The target is an ABM domain-containing protein from Bdelloidea.

Target sequence: MSSSTVVVVAHVYCRADQMENILSVLRTLTAATRTEPGCIKYDLHQDLSDEKHLTFIEEWENEEALKLHFRTEHFKHGNEQIQAASAKPVEIFKYKKLL

Starting antibody Fv, with heavy chain (HC) and light chain (LC) each numbered sequentially: VH: QVQLPESGPRLVKPSETLSLTCSVSGESISNDNYYWTWIRQHPGKGLEWIGNIDSSGSTNYSPSLKTRLTISIDTSKNQFYLRLNSATAADTAVYYCARVYSNDIGRGNYQFIDNVWGQGTTVTVSS VL: DIVMTQSPLSLPVTPGEPASISCRSSQSVKNEFSNTVLDWYLQKPGQSPQLLIYLVKFRASGVPDRFSGSGSGTYFTLKISRVEAEDVGVYYCMQSAHKTFTFGQGTKVEIK

The two are predicted to dock like this:
Amino acid sequence: MSSSTVVVVAHVYCRADQMENILSVLRTLTAATRTEPGCIKYDLHQDLSDEKHLTFIEEWENEEALKLHFRTEHFKHGNEQIQAASAKPVEIFKYKKLL
Amino acid sequence: QVQLPESGPRLVKPSETLSLTCSVSGESISNDNYYWTWIRQHPGKGLEWIGNIDSSGSTNYSPSLKTRLTISIDTSKNQFYLRLNSATAADTAVYYCARVYSNDIGRGNYQFIDNVWGQGTTVTVSS
Amino acid sequence: DIVMTQSPLSLPVTPGEPASISCRSSQSVKNEFSNTVLDWYLQKPGQSPQLLIYLVKFRASGVPDRFSGSGSGTYFTLKISRVEAEDVGVYYCMQSAHKTFTFGQGTKVEIK
């Protein structure tokens, strides 16, 4: 029986002049995302070696919950704003939790 | 190094089928980060996209060619193919195969044709 | 079908000077995730095309920073801040925001 969650690591690479704007966008996105059914964890972190490198560590009940997340208006709007403020595209990795 | 040599007949008679093979070396054609495309360039003209295929055999075709076009894949041979039925002189072109990078967030989040292209093969349709 | 229209089609340049190429789409090139999937390619003489810019503005690996992309909606621009001799060739915009891909007609850049 499958019951494993999906862990997502998403890297955001902000342009130097967009840090304040991108953090405002990410705060709004985080608040809305945490209300979604199946969102277990949705936490933003800053790279200690590169302050312009921000990383989401996320956990979702299953792949279906994650697919529904990508279809929300707050994700689509947030993604557009994030890409506009980014020095390079968002990188997203999905994992099965093993331990 | 990943390479995509094109092969097939360089001369095709009108009304016959234009058939090309793209052989992928240096990586698996089944890599989920990529799918595969055919592009052509008519003499003295710009680039024209023909169609693409992924490792499951799912295709998308240019609307102008769709009725004559078949793209197929053989993962065991690490090859994908172009068949264009009922060839005419208008199909004379340089044909390229190329690799498409696909960012798989939500499948089809974005993609681009990356820098892995074949060298191109000239196909002439003439009697 | 989506049509991609480039201007100019021929662009003679002097090394060291800036150059600009425009690309207009007949309809939106946003995909279902709200990404604007508009790319730029360069085909140097005798070579296969190479990716310069993807997602409107991101430079591909190894592309010098004198190349920049911009635009929104249906109008996009590739700029070369200081043209070099190795920049000659045919530049193409391309959309891949939909199930079909479409190239612009190309802009031939050459030294005058």

All structures and binding effects described here are predicted by computation, and none is measured.

## Variant 1: HC Gly106

HC p.Gly106Ser, in CDR-H3, leaves predicted affinity essentially unchanged. Glycine only grazes target Phe70, whereas the serine hydroxyl forms a hydrogen bond with target Lys94. Such a bond may do little more than replace bonds to water. The starting design stays.

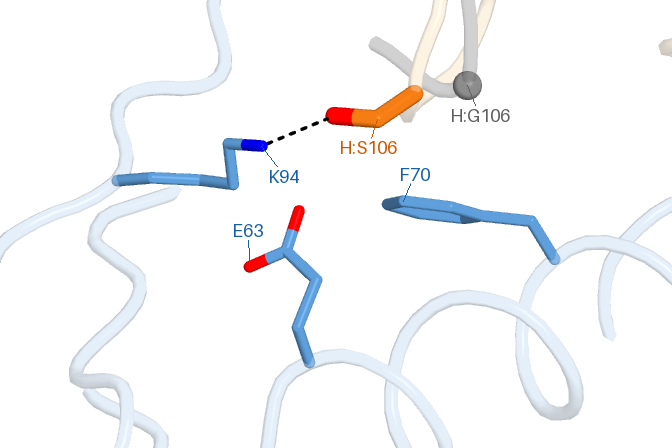
HC p.Gly106Ser near target Phe70 and Lys94, with the old side chain gray, the new one orange and target residues blue. These views use one predicted model apiece and draw its polar contacts as dashes; the text counts only contacts that most of the models share.

## Variant 2: HC Ile105, HC Tyr110, LC Asn35

With HC p.Ile105Val/p.Tyr110Met and LC p.Asn35Tyr, predicted affinity decreases. Originally, HC Ile105 and Tyr110 in CDR-H3 rest against target Ile92 and Pro89, and LC Asn35 in CDR-L1 hydrogen-bonds to target Asn79. The variant cannot be placed reliably on the target, so its contacts are unknown. Three interacting side chains change at once, and none can be singled out.

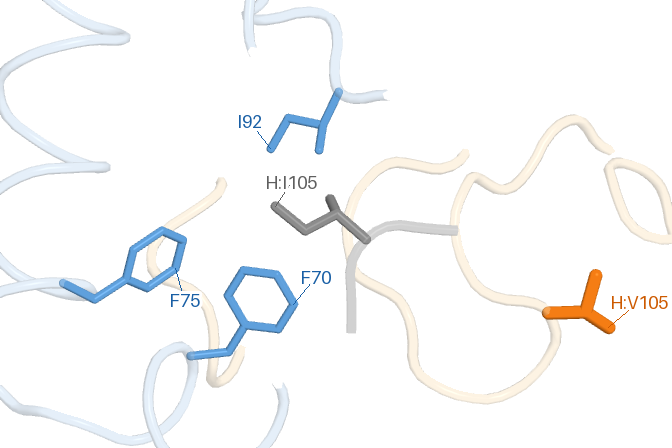
HC p.Ile105Val, laid onto the earlier design's pose, with target Phe70, Phe75 and Ile92.

## Variant 3: HC Asn109, HC Tyr110, LC Glu32

HC p.Asn109Asp/p.Tyr110Val with LC p.Glu32Phe scores far below the starting design. Before the edits, HC Asn109 has no lasting contact, HC Tyr110 lies on target Pro89, and LC Glu32 brushes target Lys76. The new binding geometry is uncertain. Losing the tyrosine ring or redistributing charge could each matter, but the contacts cannot settle it.

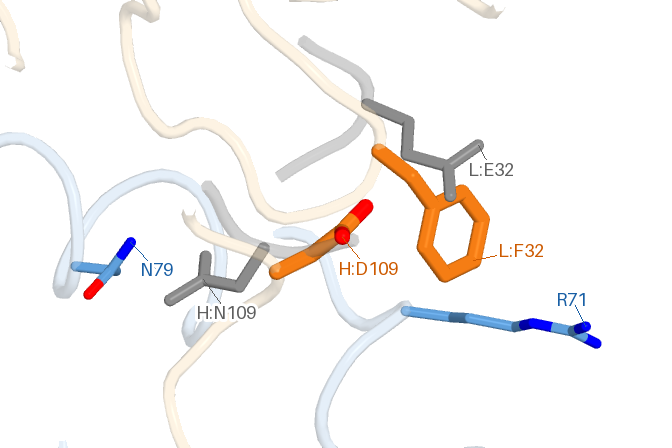
LC p.Glu32Phe and HC p.Asn109Asp with target Arg71 and Asn79.

## Variant 4: HC Gly106

HC p.Gly106Ala scores about level with the starting design, which is kept. The added methyl group leans on target Lys94, and neighboring HC Arg107 gains a hydrogen bond to the backbone of target Ile92. Since glycine, serine and alanine fare alike, this position seems to tolerate small residues without rewarding their contacts.

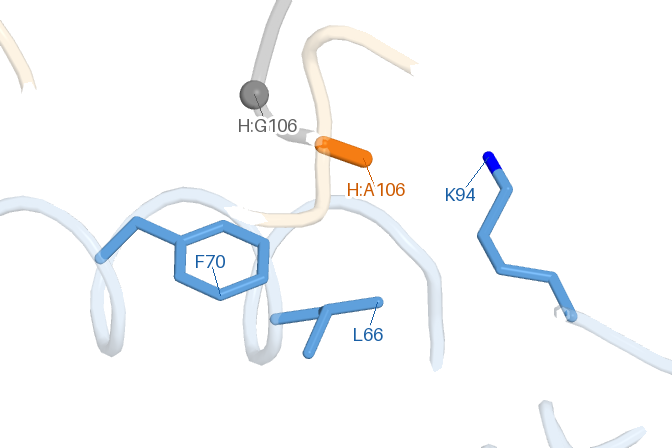
HC p.Gly106Ala with target Leu66, Phe70 and Lys94.

## Variant 5: LC Asn35

Predicted affinity increases greatly with LC p.Asn35Leu, and this becomes the best design so far. Asparagine's hydrogen bond to target Asn79 gives way to leucine packing against both Asn79 and Gln83, one turn apart on the target helix. Backbone hydrogen bonds also appear nearby: LC Thr36 and Leu55 each form one with target Gln83, and LC Lys57 reaches the main chain of target Ser86.

Even polar residues offer carbon surfaces to pack against. Leucine plausibly uses these and seats the light chain so that several other bonds can form.

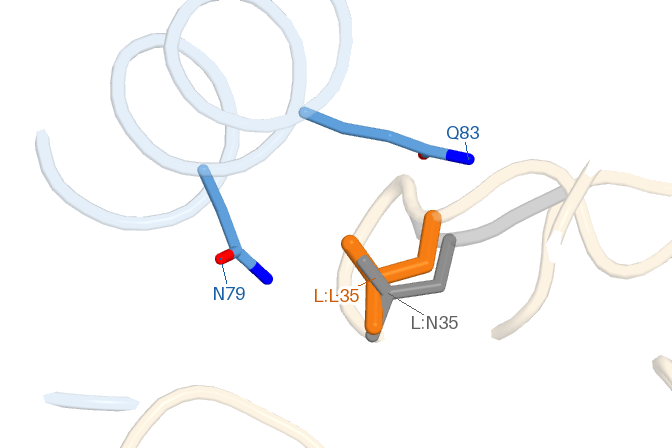
LC p.Asn35Leu with target Asn79 and Gln83.

## Variant 6: LC Leu55

LC p.Leu55Ile, in CDR-L2, lowers predicted affinity. Leucine makes a backbone hydrogen bond with target Gln83, while isoleucine instead packs against target Pro89. The bond from LC Lys57 to target Ser86 disappears, as does a salt bridge between LC Glu32 and target Arg71. New packing of HC Arg107 on target Phe93 and HC Tyr110 on target Pro89 does not compensate. Isoleucine branches closer to the backbone, which may disturb the loop's fit.

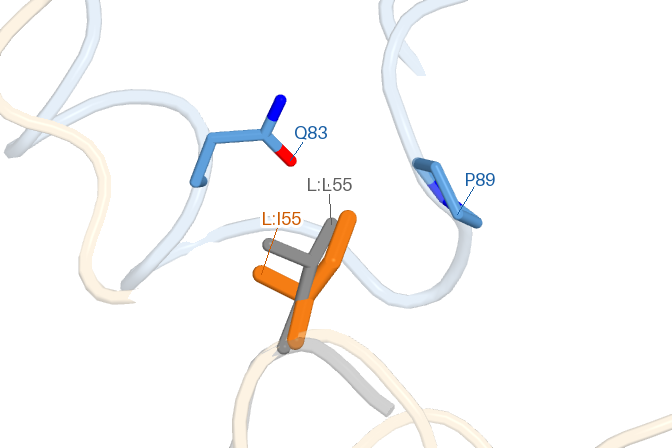
LC p.Leu55Ile with target Gln83 and Pro89.

## Variant 7: LC Phe58

A large decrease in predicted affinity follows LC p.Phe58Met. This CDR-L2 phenylalanine covers the target loop formed by Ser86, Ala87, Lys88 and Pro89. Methionine retains the last three but misses Ser86. That modest difference hardly explains so large a drop, although a flat, rigid ring probably covers the loop better than a flexible chain.

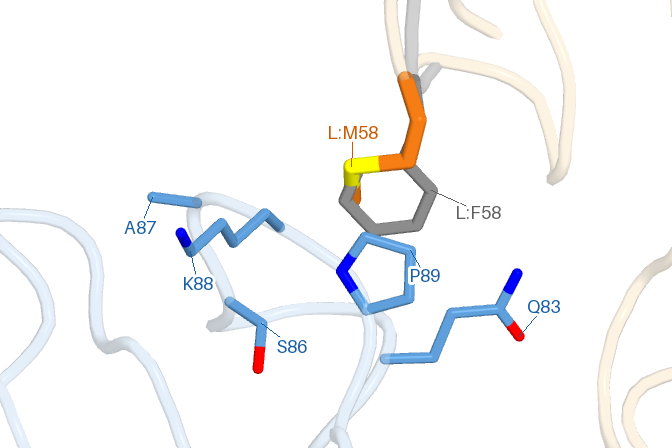
LC p.Phe58Met with target Gln83 and Ser86 through Pro89.

## Variant 8: HC Arg107, LC Lys30, LC Phe33

Combining HC p.Arg107Ser with LC p.Lys30Tyr/p.Phe33Gln decreases predicted affinity sharply. In the best design so far, HC Arg107 packs against target Phe56, Phe75 and Ile92, hydrogen-bonds to Tyr42 and forms a salt bridge with Glu58. In CDR-L1, LC Lys30 pairs with target Glu80, while LC Phe33 lies against target Phe70 and makes a backbone hydrogen bond with Asn79.

No dependable pose emerges for the variant. Removing two positive charges and an aromatic contact plausibly costs too much, though their shares are unknown.

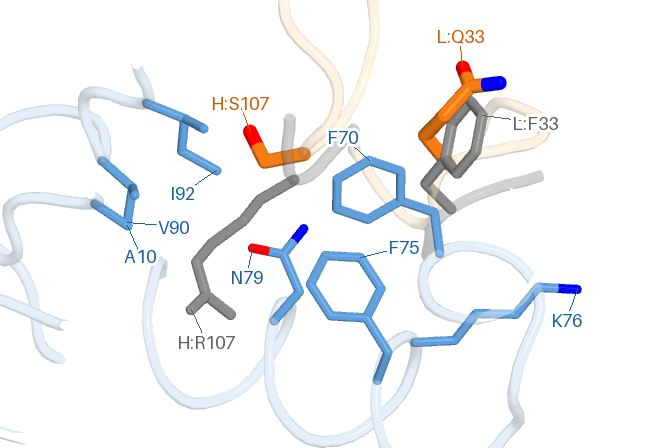
HC p.Arg107Ser and LC p.Phe33Gln with target residues including Phe70, Phe75, Asn79 and Ile92.

## Variant 9: LC Ser34

LC p.Ser34Gly scores above the best design so far and replaces it. Serine presses on target Lys76, whereas glycine lightly touches Lys76, Asn79, Glu80 and Gln83 along the target helix. With no side chain and more backbone freedom, glycine may let CDR-L1 settle more comfortably against that helix.

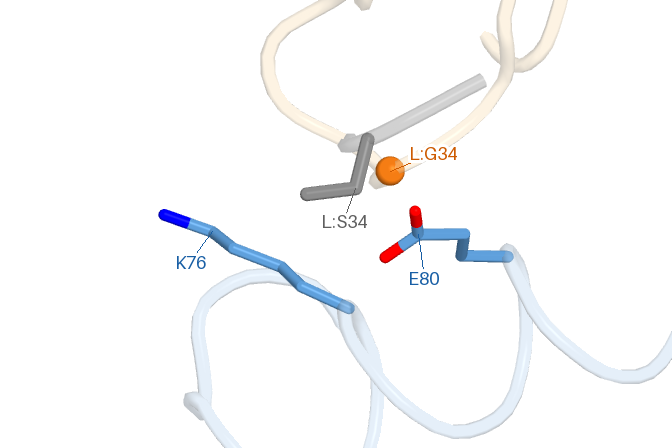
LC p.Ser34Gly with target Lys76 and Glu80.

## Variant 10: HC Tyr35, HC Arg107, LC Val37

Predicted affinity increases with HC p.Tyr35Leu/p.Arg107Tyr and LC p.Val37Thr, and all three edits are carried forward. HC position 35, in CDR-H1, and LC position 37, in CDR-L1, have no stable target contact before or after.

In the model of variant 9, HC Arg107 only skims target Phe70, Val90 and Ile92. Tyrosine instead nestles among target Ala10, Phe75, Ile82, Val90 and Ile92 and hydrogen-bonds to Tyr42. A ring with a polar tip suits this mostly hydrophobic pocket between helix and strands. HC Ile105 also gains packing on target Ile92, and LC Lys30 on target Glu80, while LC Leu55 leaves target Pro89. The new tyrosine is the likeliest source of the gain, but it is not tested apart from its companions.

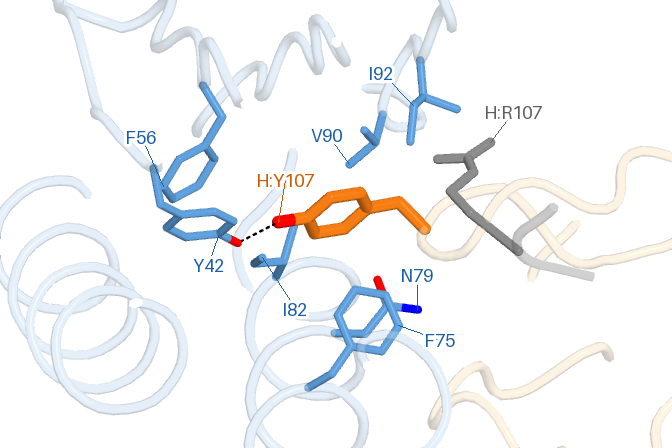
HC p.Arg107Tyr, with the old binder laid onto the new pose, among target residues including Tyr42, Phe75, Ile82, Val90 and Ile92.

## Variant 11: HC Tyr107

HC p.Tyr107Trp makes no appreciable difference to predicted affinity, so tyrosine stays. Tryptophan keeps the same hydrophobic partners and adds target Phe56 and Phe70. It trades the hydrogen bond to target Tyr42 for one to Glu58, plus a backbone bond with Asn79. The pocket appears to accept either aromatic hydrogen-bond donor, and extra contacts bring no evident benefit.

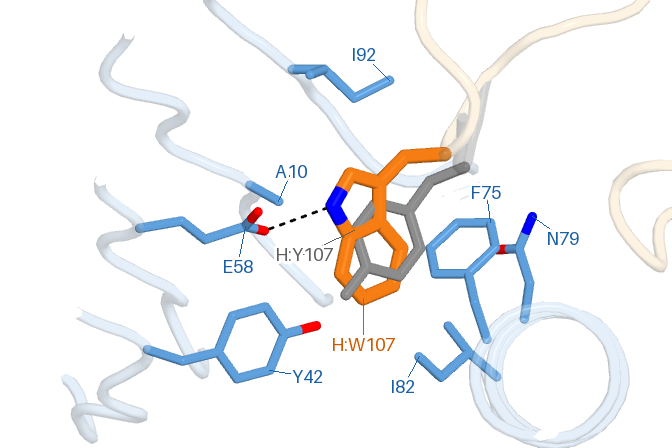
HC p.Tyr107Trp with target residues including Tyr42, Glu58, Phe75 and Asn79.

## Variant 12: LC Gly34

LC p.Gly34Leu scores below the best design so far. Where glycine barely meets the target helix, leucine packs against its Lys76, His77 and Glu80, and LC Lys30 loses its packing on Glu80. Both serine and leucine thus trail glycine, suggesting that this position needs clearance or flexibility more than contact.

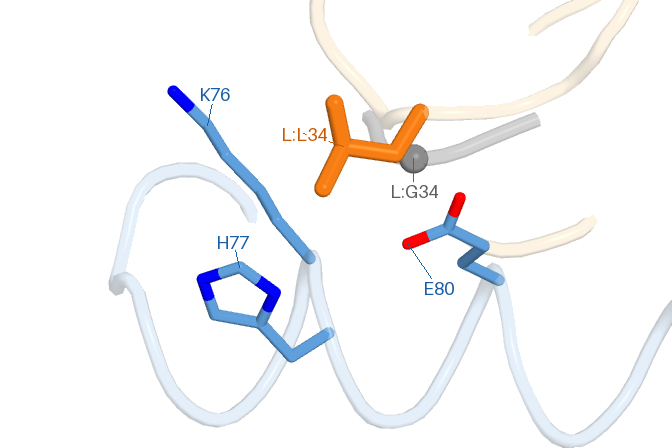
LC p.Gly34Leu with target Lys76, His77 and Glu80.

## Variant 13: HC Asn103, HC Tyr107, LC Gly34

For HC p.Asn103Asp/p.Tyr107Phe with LC p.Gly34Ser, predicted affinity decreases. HC position 103, in CDR-H3, has no persistent contact either way. HC Phe107 lacks the hydroxyl that bonds to target Tyr42, and packs only against Asn79, Val90 and Ile92. LC Ser34 returns to target Lys76, while HC Ile105 loses packing on target Phe70 and LC Lys30 on target Glu80. Restoring serine undoes an earlier gain, so the loss cannot simply be assigned to the missing hydroxyl.

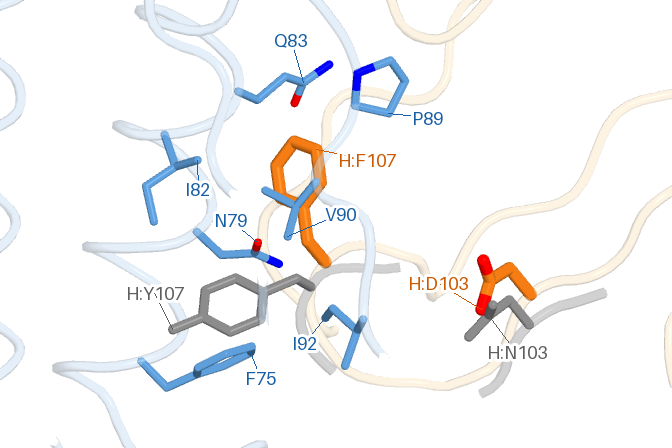
HC p.Asn103Asp/p.Tyr107Phe with target residues including Phe75, Asn79, Val90 and Ile92.

## Variant 14: HC Tyr107, LC Leu35, LC Phe58

HC p.Tyr107Phe together with LC p.Leu35Thr/p.Phe58Leu scores far below the best design so far. This time HC Phe107 fills the pocket, even reaching target Leu29, though without the bond to Tyr42. LC Thr35 replaces packing on target Asn79 and Gln83 with a hydrogen bond to Asn79, much like the original asparagine. LC Leu58 covers only Lys88 and Pro89 of the target loop.

LC Leu55 gains target Pro89 but loses its bond with Gln83, and LC Lys57 loses its bond to target Ser86. Variants 5 and 7 make both light-chain edits plausible contributors.

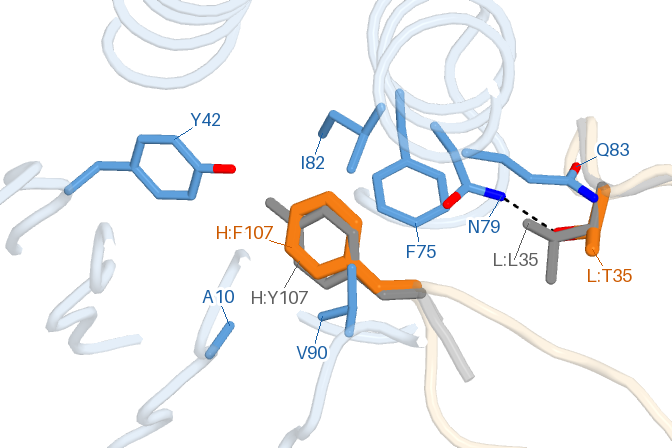
HC p.Tyr107Phe and LC p.Leu35Thr with target residues including Tyr42, Phe75, Asn79 and Gln83.

## Variant 15: HC Gly108, LC Tyr54, LC Leu55

Predicted affinity decreases when HC p.Gly108Met joins LC p.Tyr54His/p.Leu55Ile. In CDR-H3, HC Gly108 just touches target Ile92, whereas methionine packs against Pro89 and Val90. At framework position LC 54, histidine barely reaches the target Pro89 that tyrosine covers. LC Ile55 has no steady contact, and neither it nor LC Thr36 retains the backbone bond with target Gln83.

HC Tyr107 gains backbone bonds with target Asn79 and Gln83 but leaves Ile82, and LC Leu35 leaves target Asn79. The interface seems to shift, with the isoleucine a suspect given variant 6.

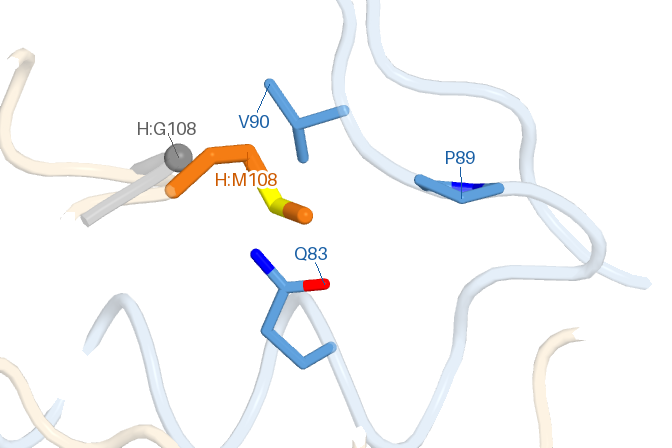
HC p.Gly108Met with target Gln83, Pro89 and Val90.

## Variant 16: HC Tyr107, HC Tyr110, LC Asn31

HC p.Tyr107Gly/p.Tyr110His with LC p.Asn31Tyr brings a steep decrease in predicted affinity. HC Gly107 vacates the pocket, loses the bond to target Tyr42 and only brushes Phe70, Phe75, Asn79 and Ile92. HC His110 gives up tyrosine's faint contact with target Pro89, on which LC Leu55 now packs. LC position 31, in CDR-L1, makes no steady contact in either form. The emptied pocket is the most plausible cause, though not an isolated one.

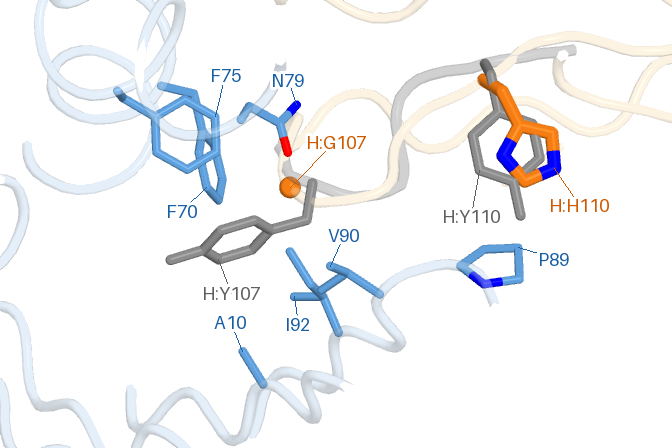
HC p.Tyr107Gly/p.Tyr110His with target residues including Phe70, Phe75, Pro89 and Ile92.

## The resulting design

The best design overall is variant 10, carrying HC p.Tyr35Leu/p.Arg107Tyr and LC p.Ser34Gly/p.Asn35Leu/p.Val37Thr. Its predicted affinity is far above that of the starting design, and its interface is modelled with confidence.

Final sequence: VH: QVQLPESGPRLVKPSETLSLTCSVSGESISNDNYLWTWIRQHPGKGLEWIGNIDSSGSTNYSPSLKTRLTISIDTSKNQFYLRLNSATAADTAVYYCARVYSNDIGYGNYQFIDNVWGQGTTVTVSS VL: DIVMTQSPLSLPVTPGEPASISCRSSQSVKNEFGLTTLDWYLQKPGQSPQLLIYLVKFRASGVPDRFSGSGSGTYFTLKISRVEAEDVGVYYCMQSAHKTFTFGQGTKVEIK

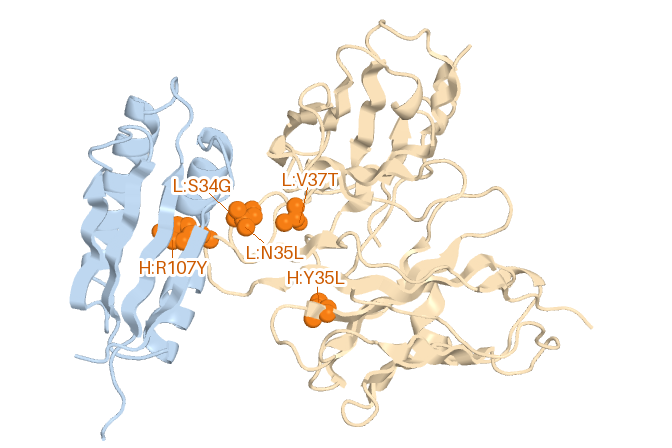
The whole final complex, with the target pale blue, the binder pale orange and side chains that differ from the start as orange spheres.

## What this target wants

In the target pocket lined by Ala10, Phe75, Ile82, Val90 and Ile92, the predictions favor a large aromatic hydrogen-bond donor at HC 107, either tyrosine or tryptophan. Beside it, HC Ile105 lies against target Phe70, Ile92 and Lys94, and any of glycine, alanine or serine serves at HC 106.

Along the target helix, they favor leucine at LC 35 against Asn79 and Gln83, and glycine at LC 34. The best design also keeps a positive charge at LC Lys30 opposite target Glu80 and a ring at LC Phe33 against target Phe70, though neither is tested alone.

Over the target loop from Ser86 to Pro89, they favor phenylalanine at LC 58, with LC Tyr54 also resting on Pro89. Leucine at LC 55 is preferred, and joins LC Thr36 and Lys57 in backbone hydrogen bonds around target Gln83.

The predictions argue against emptying the pocket, putting a side chain at LC 34, using a small polar residue at LC 35, placing isoleucine at LC 55 or removing the ring at LC 58. New contacts alone do not ensure higher predicted affinity, particularly when they displace neighboring ones.